Designing a minibinder for glutamate 5-kinase

Target, glutamate 5-kinase from Alphaproteobacteria: MNPLSKTRRIVIKIGSSLLIDKNDGKINNDWLSILSKEISNLVSSGKEIILVSSGSIALGKKYLDIYSKNLKLEESQAAAAAGQSMLIHAYKQKLEKYNIKIAQILLTPDDTEERRRYLNAKNTFDMLLKLNVLPIVNENDTVATSEIRFGDNDTLSARVAIMMSADCLILLSDVDGLYSDGPNFKDKPTLIKNIDNITPEIEQMAGKASGYGKGGMITKINAAKLATNSGCKTIIAKGSLNKPIENITNGGNFTSFEPHGTPNSARKKWIASSLKPLGKITIDNGAKDALQKNKSLLPAGVIKVSGNFDRGDPVLIIDNEENILARGLVTYSFKDTQLIIGHKSSEIEKILGYRGRNELIHKDDLVMLDS

Starting binder: MMSFSELLDAFFEFMAEFLKEHDNDYTEKEAKKAIKKFAKEKGLDEEEFKDLYFFYLHFFAPPGFRE

All structures and binding effects described here are computed, not measured.

1. The starting binder is the first parent. Its Phe4 rests on the target's Lys225, Leu226 and Asn229, and its Leu57 on Glu113, Arg115 and Tyr118. What do F4Y and L57Y do? Prediction: The mutant binds far worse, with no reliable pose, and is dropped. Either tyrosine may be too bulky or polar for its site.

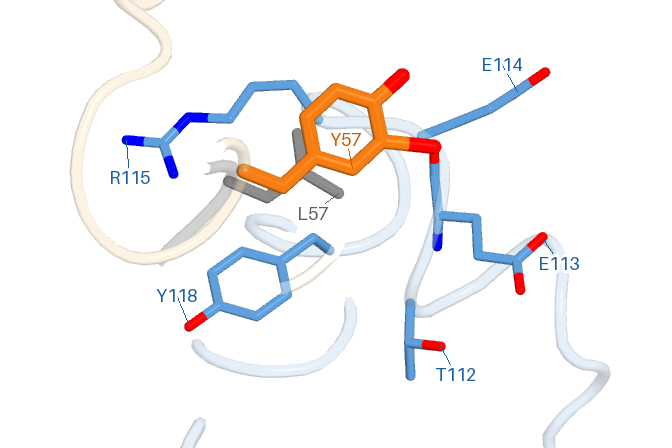
L57Y near target Glu113, Arg115 and Tyr118, with the old side chain gray, the new one orange and target residues blue. The close-ups each come from a single predicted structure, whose polar contacts are dashed; only those that persist from model to model count as bonds in the text.

2. Binder Phe59 lies against the target's Ser230 and Thr262, while Arg66 has no lasting contact. How do F59L and R66Q fare? Prediction: The effect is negative, so the parent stays. Leu59 moves to target Ala266, losing a backbone hydrogen bond to Arg267, and the binder shifts. An aromatic ring probably fills this site better.

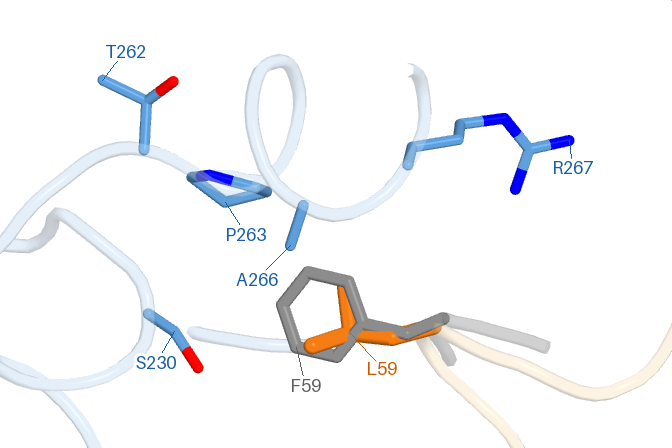
F59L near target Ser230, Thr262 and Ala266.

3. Binder Phe54 nestles among the target's Thr112, Tyr118, Arg159, Ile162 and Met163, whereas Asp23 only grazes Lys276. What follows from F4S, D23K, F54H and R66I? Prediction: The set is very harmful and is discarded. No dependable pose emerges, plausibly because polar residues replace two well-packed phenylalanines.

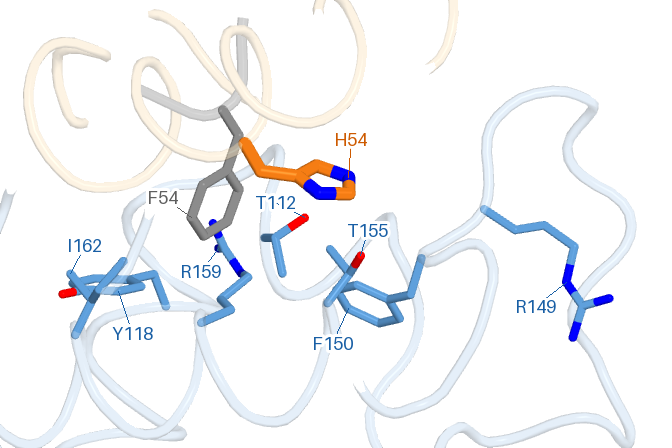
F54H near target Tyr118, Arg159 and Ile162.

4. Binder His58 hydrogen-bonds to the target's Tyr118 and the backbone of Ile162, and Asn24 brushes Leu275 and Lys276. What about F4Q, N24Y, L57V and H58Y? Prediction: This is a much weaker binder, without a clear pose, and the parent stands. Tyrosine may not reproduce histidine's bonding geometry, though lost packing at binder positions 4 and 57 could also be responsible.

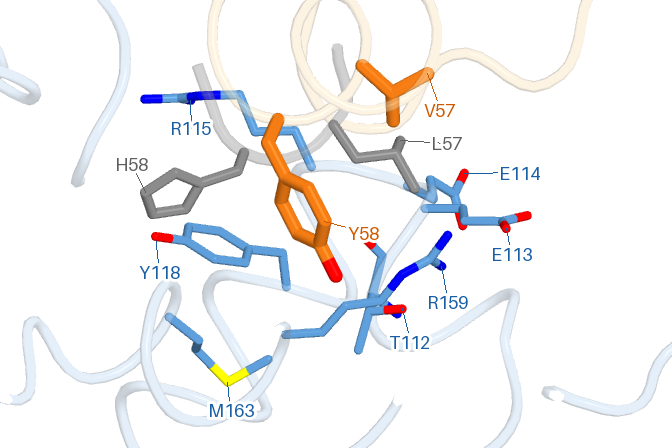
H58Y and L57V near target Arg115, Tyr118 and Met163.

5. Binder Leu19 touches the target's Trp270, and Phe55 covers Leu226 and Asn229. How does a mutant with L19F, F54Y, F55W and L57Q compare? Prediction: It binds much worse, has no trustworthy pose and is set aside. Enlarging adjacent rings while making position 57 polar may spoil the fit of the binder's third helix.

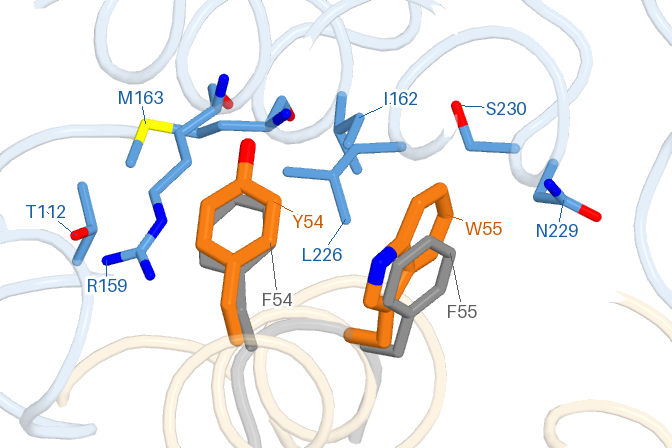
F54Y and F55W, overlaid on the earlier pose, near target Arg159, Ile162 and Leu226.

6. Binder Pro63, in the loop after that helix, skims the target's Arg311, Gly312 and Asp313. What happens with P63Y plus F59Y, at the ring beside target Thr262? Prediction: The pair is helpful and gives the new parent. Tyr59 hydrogen-bonds to target Thr262 and keeps the backbone bond to Arg267, while Tyr63 lies on Gly312 and Leu329. The added hydroxyl, the broader loop contact or both may account for the gain.

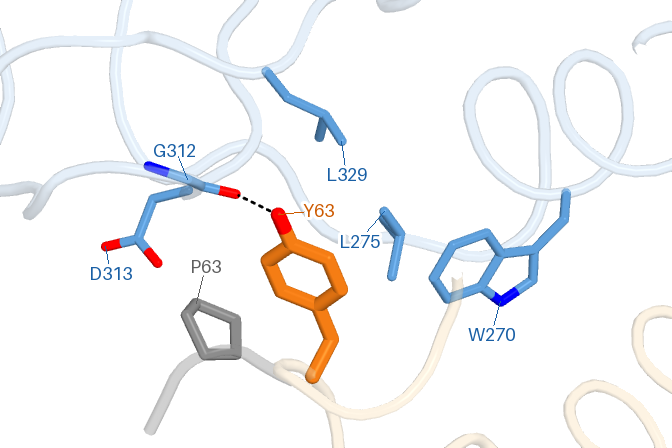
P63Y near target Gly312 and Leu329, with the old binder overlaid on the new pose.

7. Binder Ala16 meets the target's Ala266, and Phe60 rests on Arg267 and Trp270. What is the effect of A16L, L57Y, F60Y and Y63I? Prediction: It is strongly negative, and the parent remains. Ile63 has no stable contact, Tyr57 loses target Tyr118, Tyr60 loses Arg267, and Leu16 hardly engages. These packing losses probably add up.

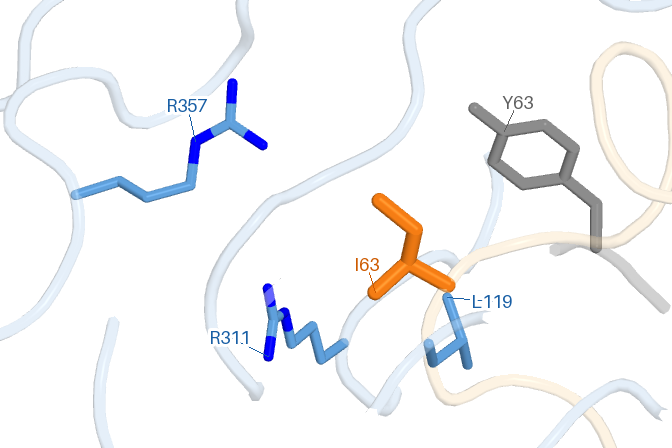
Y63I near target Leu119, Arg311 and Arg357, with the old binder overlaid on the new pose.

8. Binder Lys32, in the second helix, only just reaches the target's Glu113, and Glu67 has no steady partner. What do K32R and E67D bring? Prediction: The mutant is a stronger binder and becomes the parent. Arg32 hydrogen-bonds to the backbone of target Glu113, while Asp67 stays free. Arginine's longer reach is a possible explanation.

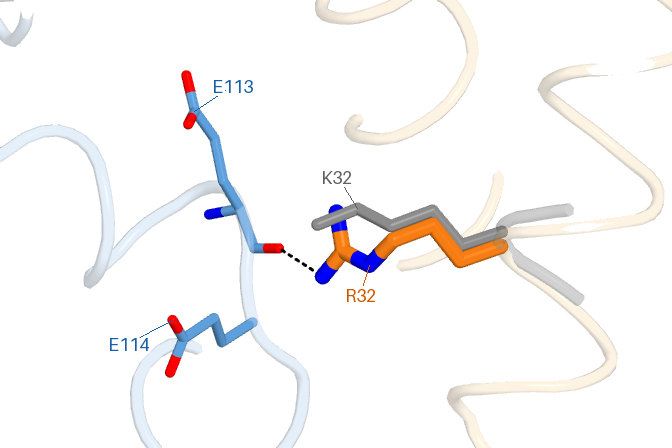
K32R near target Glu113 and Glu114.

9. Binder Leu8 sits on the target's Asn229 and Pro263, Phe55 now also meets Ile162, and Lys20 is unengaged. How do L8T, K20S, R32K and F55R fare? Prediction: They are very harmful and are not kept. Ser20 gains a hydrogen bond to target Ser274, but Thr8, Lys32 and Arg55 scarcely make contact. Lost hydrophobic packing at binder positions 8 and 55 is the likeliest cause.

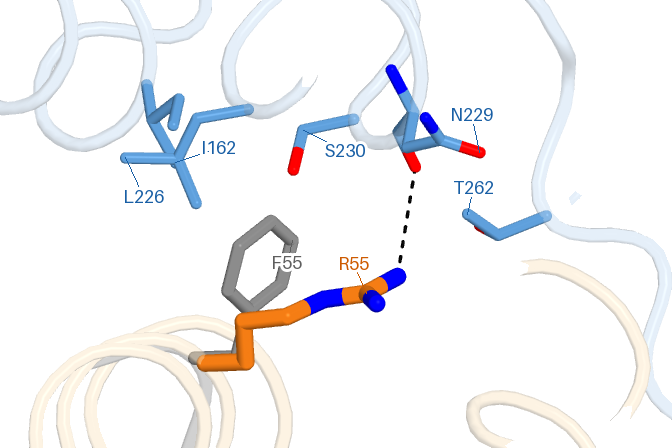
F55R near target Ile162, Leu226 and Asn229.

10. Binder Arg32 bonds to the target's Glu113, and Phe54 contacts Thr112, Tyr118, Arg159 and Ile162. What do R32K and F54L do? Prediction: Together they are harmless but offer no gain, so the parent stays. Leu54 retains all those partners except Thr112, suggesting that a sizeable hydrophobe can replace the ring. Lys32 loses the hydrogen bond, perhaps offset by a salt bridge from binder Lys50 to target Glu113.

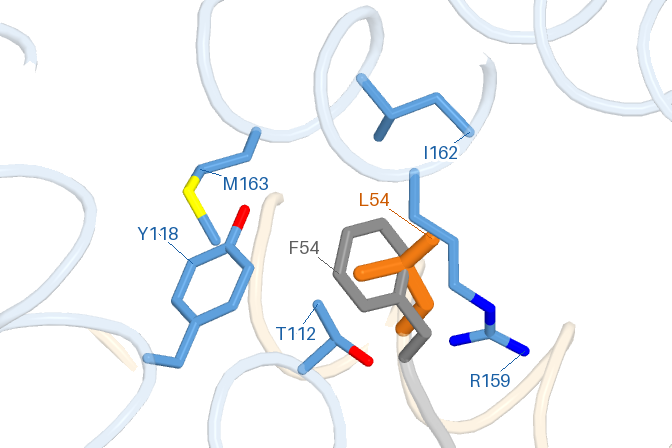
F54L near target Tyr118, Arg159 and Ile162.

11. Binder Ser5 and Asp9 are on the fringe of the interface, while Leu57 spans the target's Glu113, Glu114, Arg115 and Tyr118. What results from S5P, L8V, D9G and L57A? Prediction: The mutant binds far worse and is abandoned. Val8 keeps leucine's partners and Pro5 meets target His260, but Ala57 merely grazes Arg115. That lost packing may hurt, and proline and glycine may also destabilize the binder's first helix.

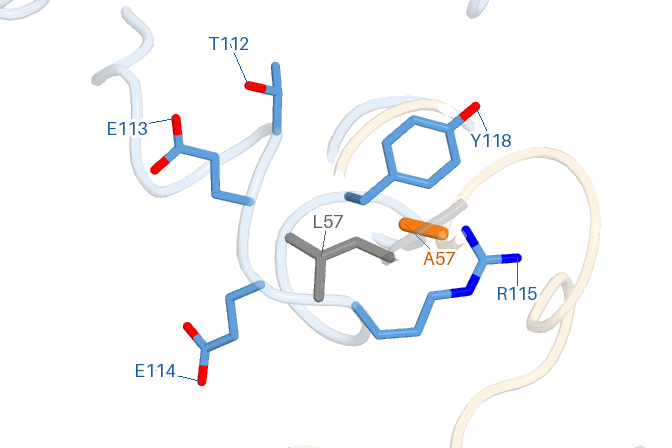
L57A near target Glu113, Arg115 and Tyr118.

12. Binder Leu8 and Phe54 pack near the target's Pro263 and Tyr118, respectively. How do L8F and F54A compare with the parent? Prediction: The effect is strongly negative, and neither is retained. Phe8 loses target Pro263, Ala54 touches only Arg159, and binder His58 loses its bond to Tyr118. Alanine seems too small for a site that leucine could fill.

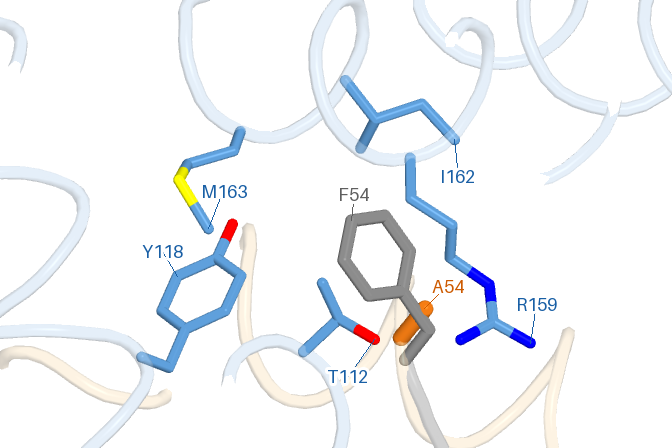
F54A near target Tyr118, Arg159 and Ile162.

13. Binder Pro62 lightly touches the target's Arg115. What happens when P62V accompanies L8E, at the leucine on target Asn229 and Pro263? Prediction: The result is a far weaker binder, leaving the parent in place. Val62 gains packing on target Tyr118, Leu119 and Lys122, but Glu8 all but leaves the surface. A carboxylate probably suits this uncharged patch poorly.

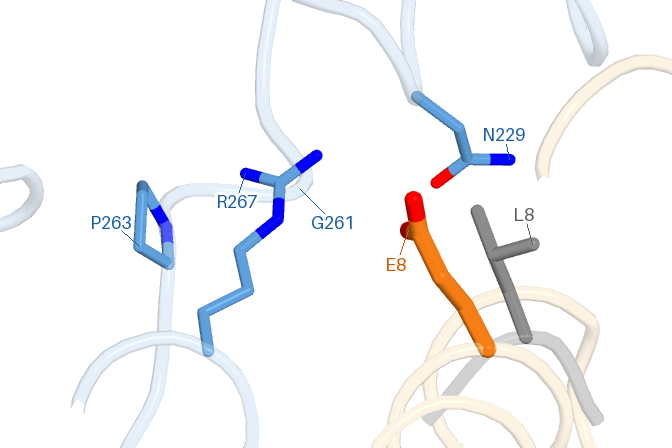
L8E near target Asn229 and Pro263.

14. Binder Glu28 and Arg32 hydrogen-bond to the target's backbone at Arg115 and Glu113, respectively, and Phe60 lies on Trp270. What about L8M, E28D, R32D and F60L? Prediction: The mutant binds much worse, lacks a reliable pose and is dropped. Asp28 may be too short and Asp32 repelled by target Glu113 and Glu114, though no edit is isolated.

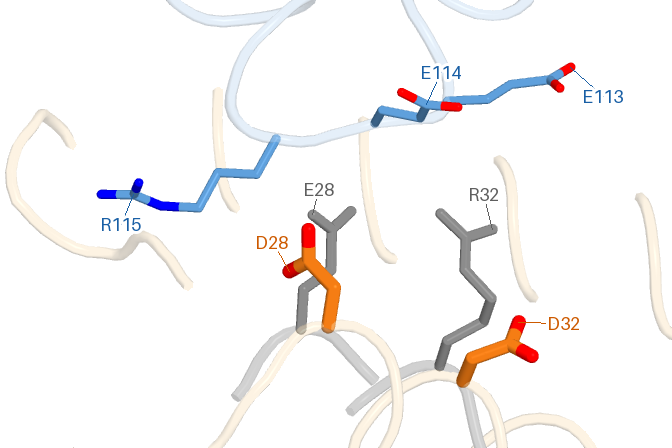
E28D and R32D, overlaid on the earlier pose, near target Glu113, Glu114 and Arg115.

15. Binder Ala61 and Phe65 rest on the target's Arg115, which Pro62 only brushes, and Ala16 meets Ala266. What do A16I, A61G, P62E and F65V do? Prediction: The effect is positive, and all are carried forward. Ile16 reaches target Trp270, Glu62 packs on Leu119 and forms a salt bridge with Lys122, and Gly61 and Val65 stay with Arg115. Binder Asp67 now pairs with Arg115 too. An acidic, more flexible loop may suit this basic surface.

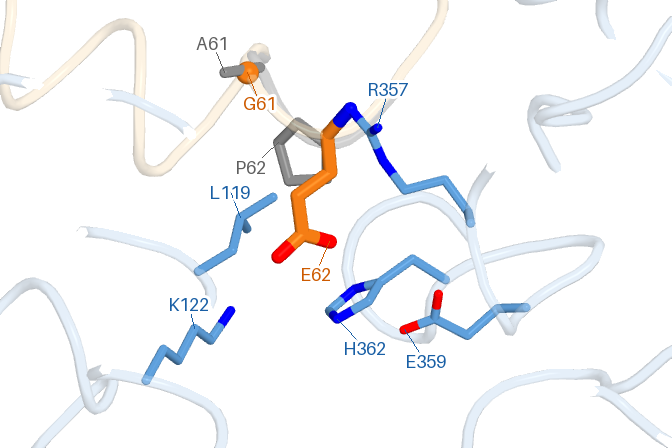
P62E and A61G near target Leu119, Lys122 and Arg357, with the old binder overlaid on the new pose.

16. In this parent, binder Leu7, Leu19, His22 and Ile35 have no lasting target contacts. How do L7I, L19F, H22N and I35T fare? Prediction: The mutant binds better and is kept. Phe19 packs on the target's Trp270, while the other three remain unengaged. Binder Glu62 also gains a salt bridge to target Arg357. Aromatic packing may contribute, but the contacts cannot explain any role for the other edits.

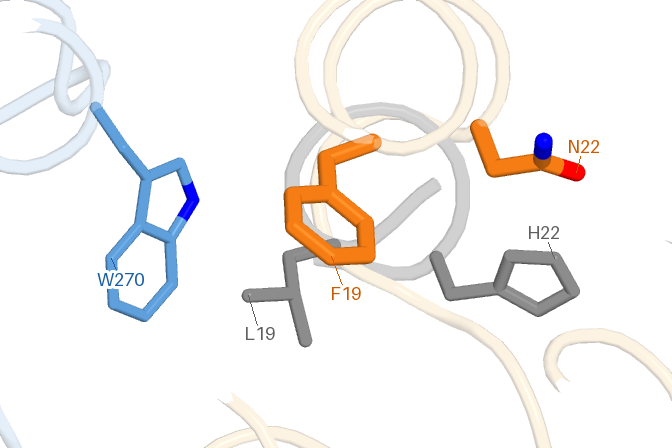
L19F and H22N, shown with target Trp270.

This last mutant is the best overall, predicted to bind far better than the starting design: MMSFSEILDAFFEFMIEFFKENDNDYTEKEARKATKKFAKEKGLDEEEFKDLYFFYLHYFGEYGVRD

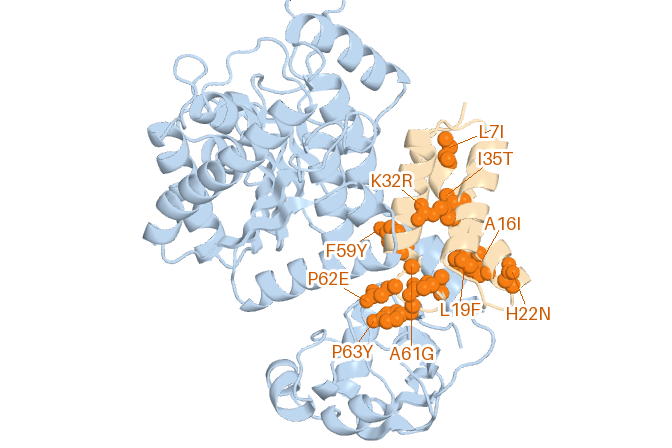
The final complex, with the target pale blue, the binder pale orange and side chains that differ from the start as orange spheres.

The predictions favor a hydrophobic face on the binder's first and third helices. Phe4, Leu8 and Phe55 cover the target's surface around Leu226 and Asn229, and Leu57 lies against Glu113, Arg115 and Tyr118. Binder position 54 needs a large nonpolar side chain, phenylalanine or leucine, with His58 nearby to hydrogen-bond to target Tyr118 and Ile162. Position 59 appears to prefer an aromatic ring, and Ile16, Phe19 and Phe60 gather on target Trp270.

Around that core, the favored binder has Glu28 and Arg32 bonding to the target's backbone, Tyr63 on target Gly312, and acidic residues at 62 and 67 facing target Lys122, Arg357, Arg115 and Arg116. Although the edits always come in groups, the predictions argue against polar or charged replacements at binder positions 4, 8 and 55, alanine at 54, and shrinking, enlarging or adding polarity to Leu57.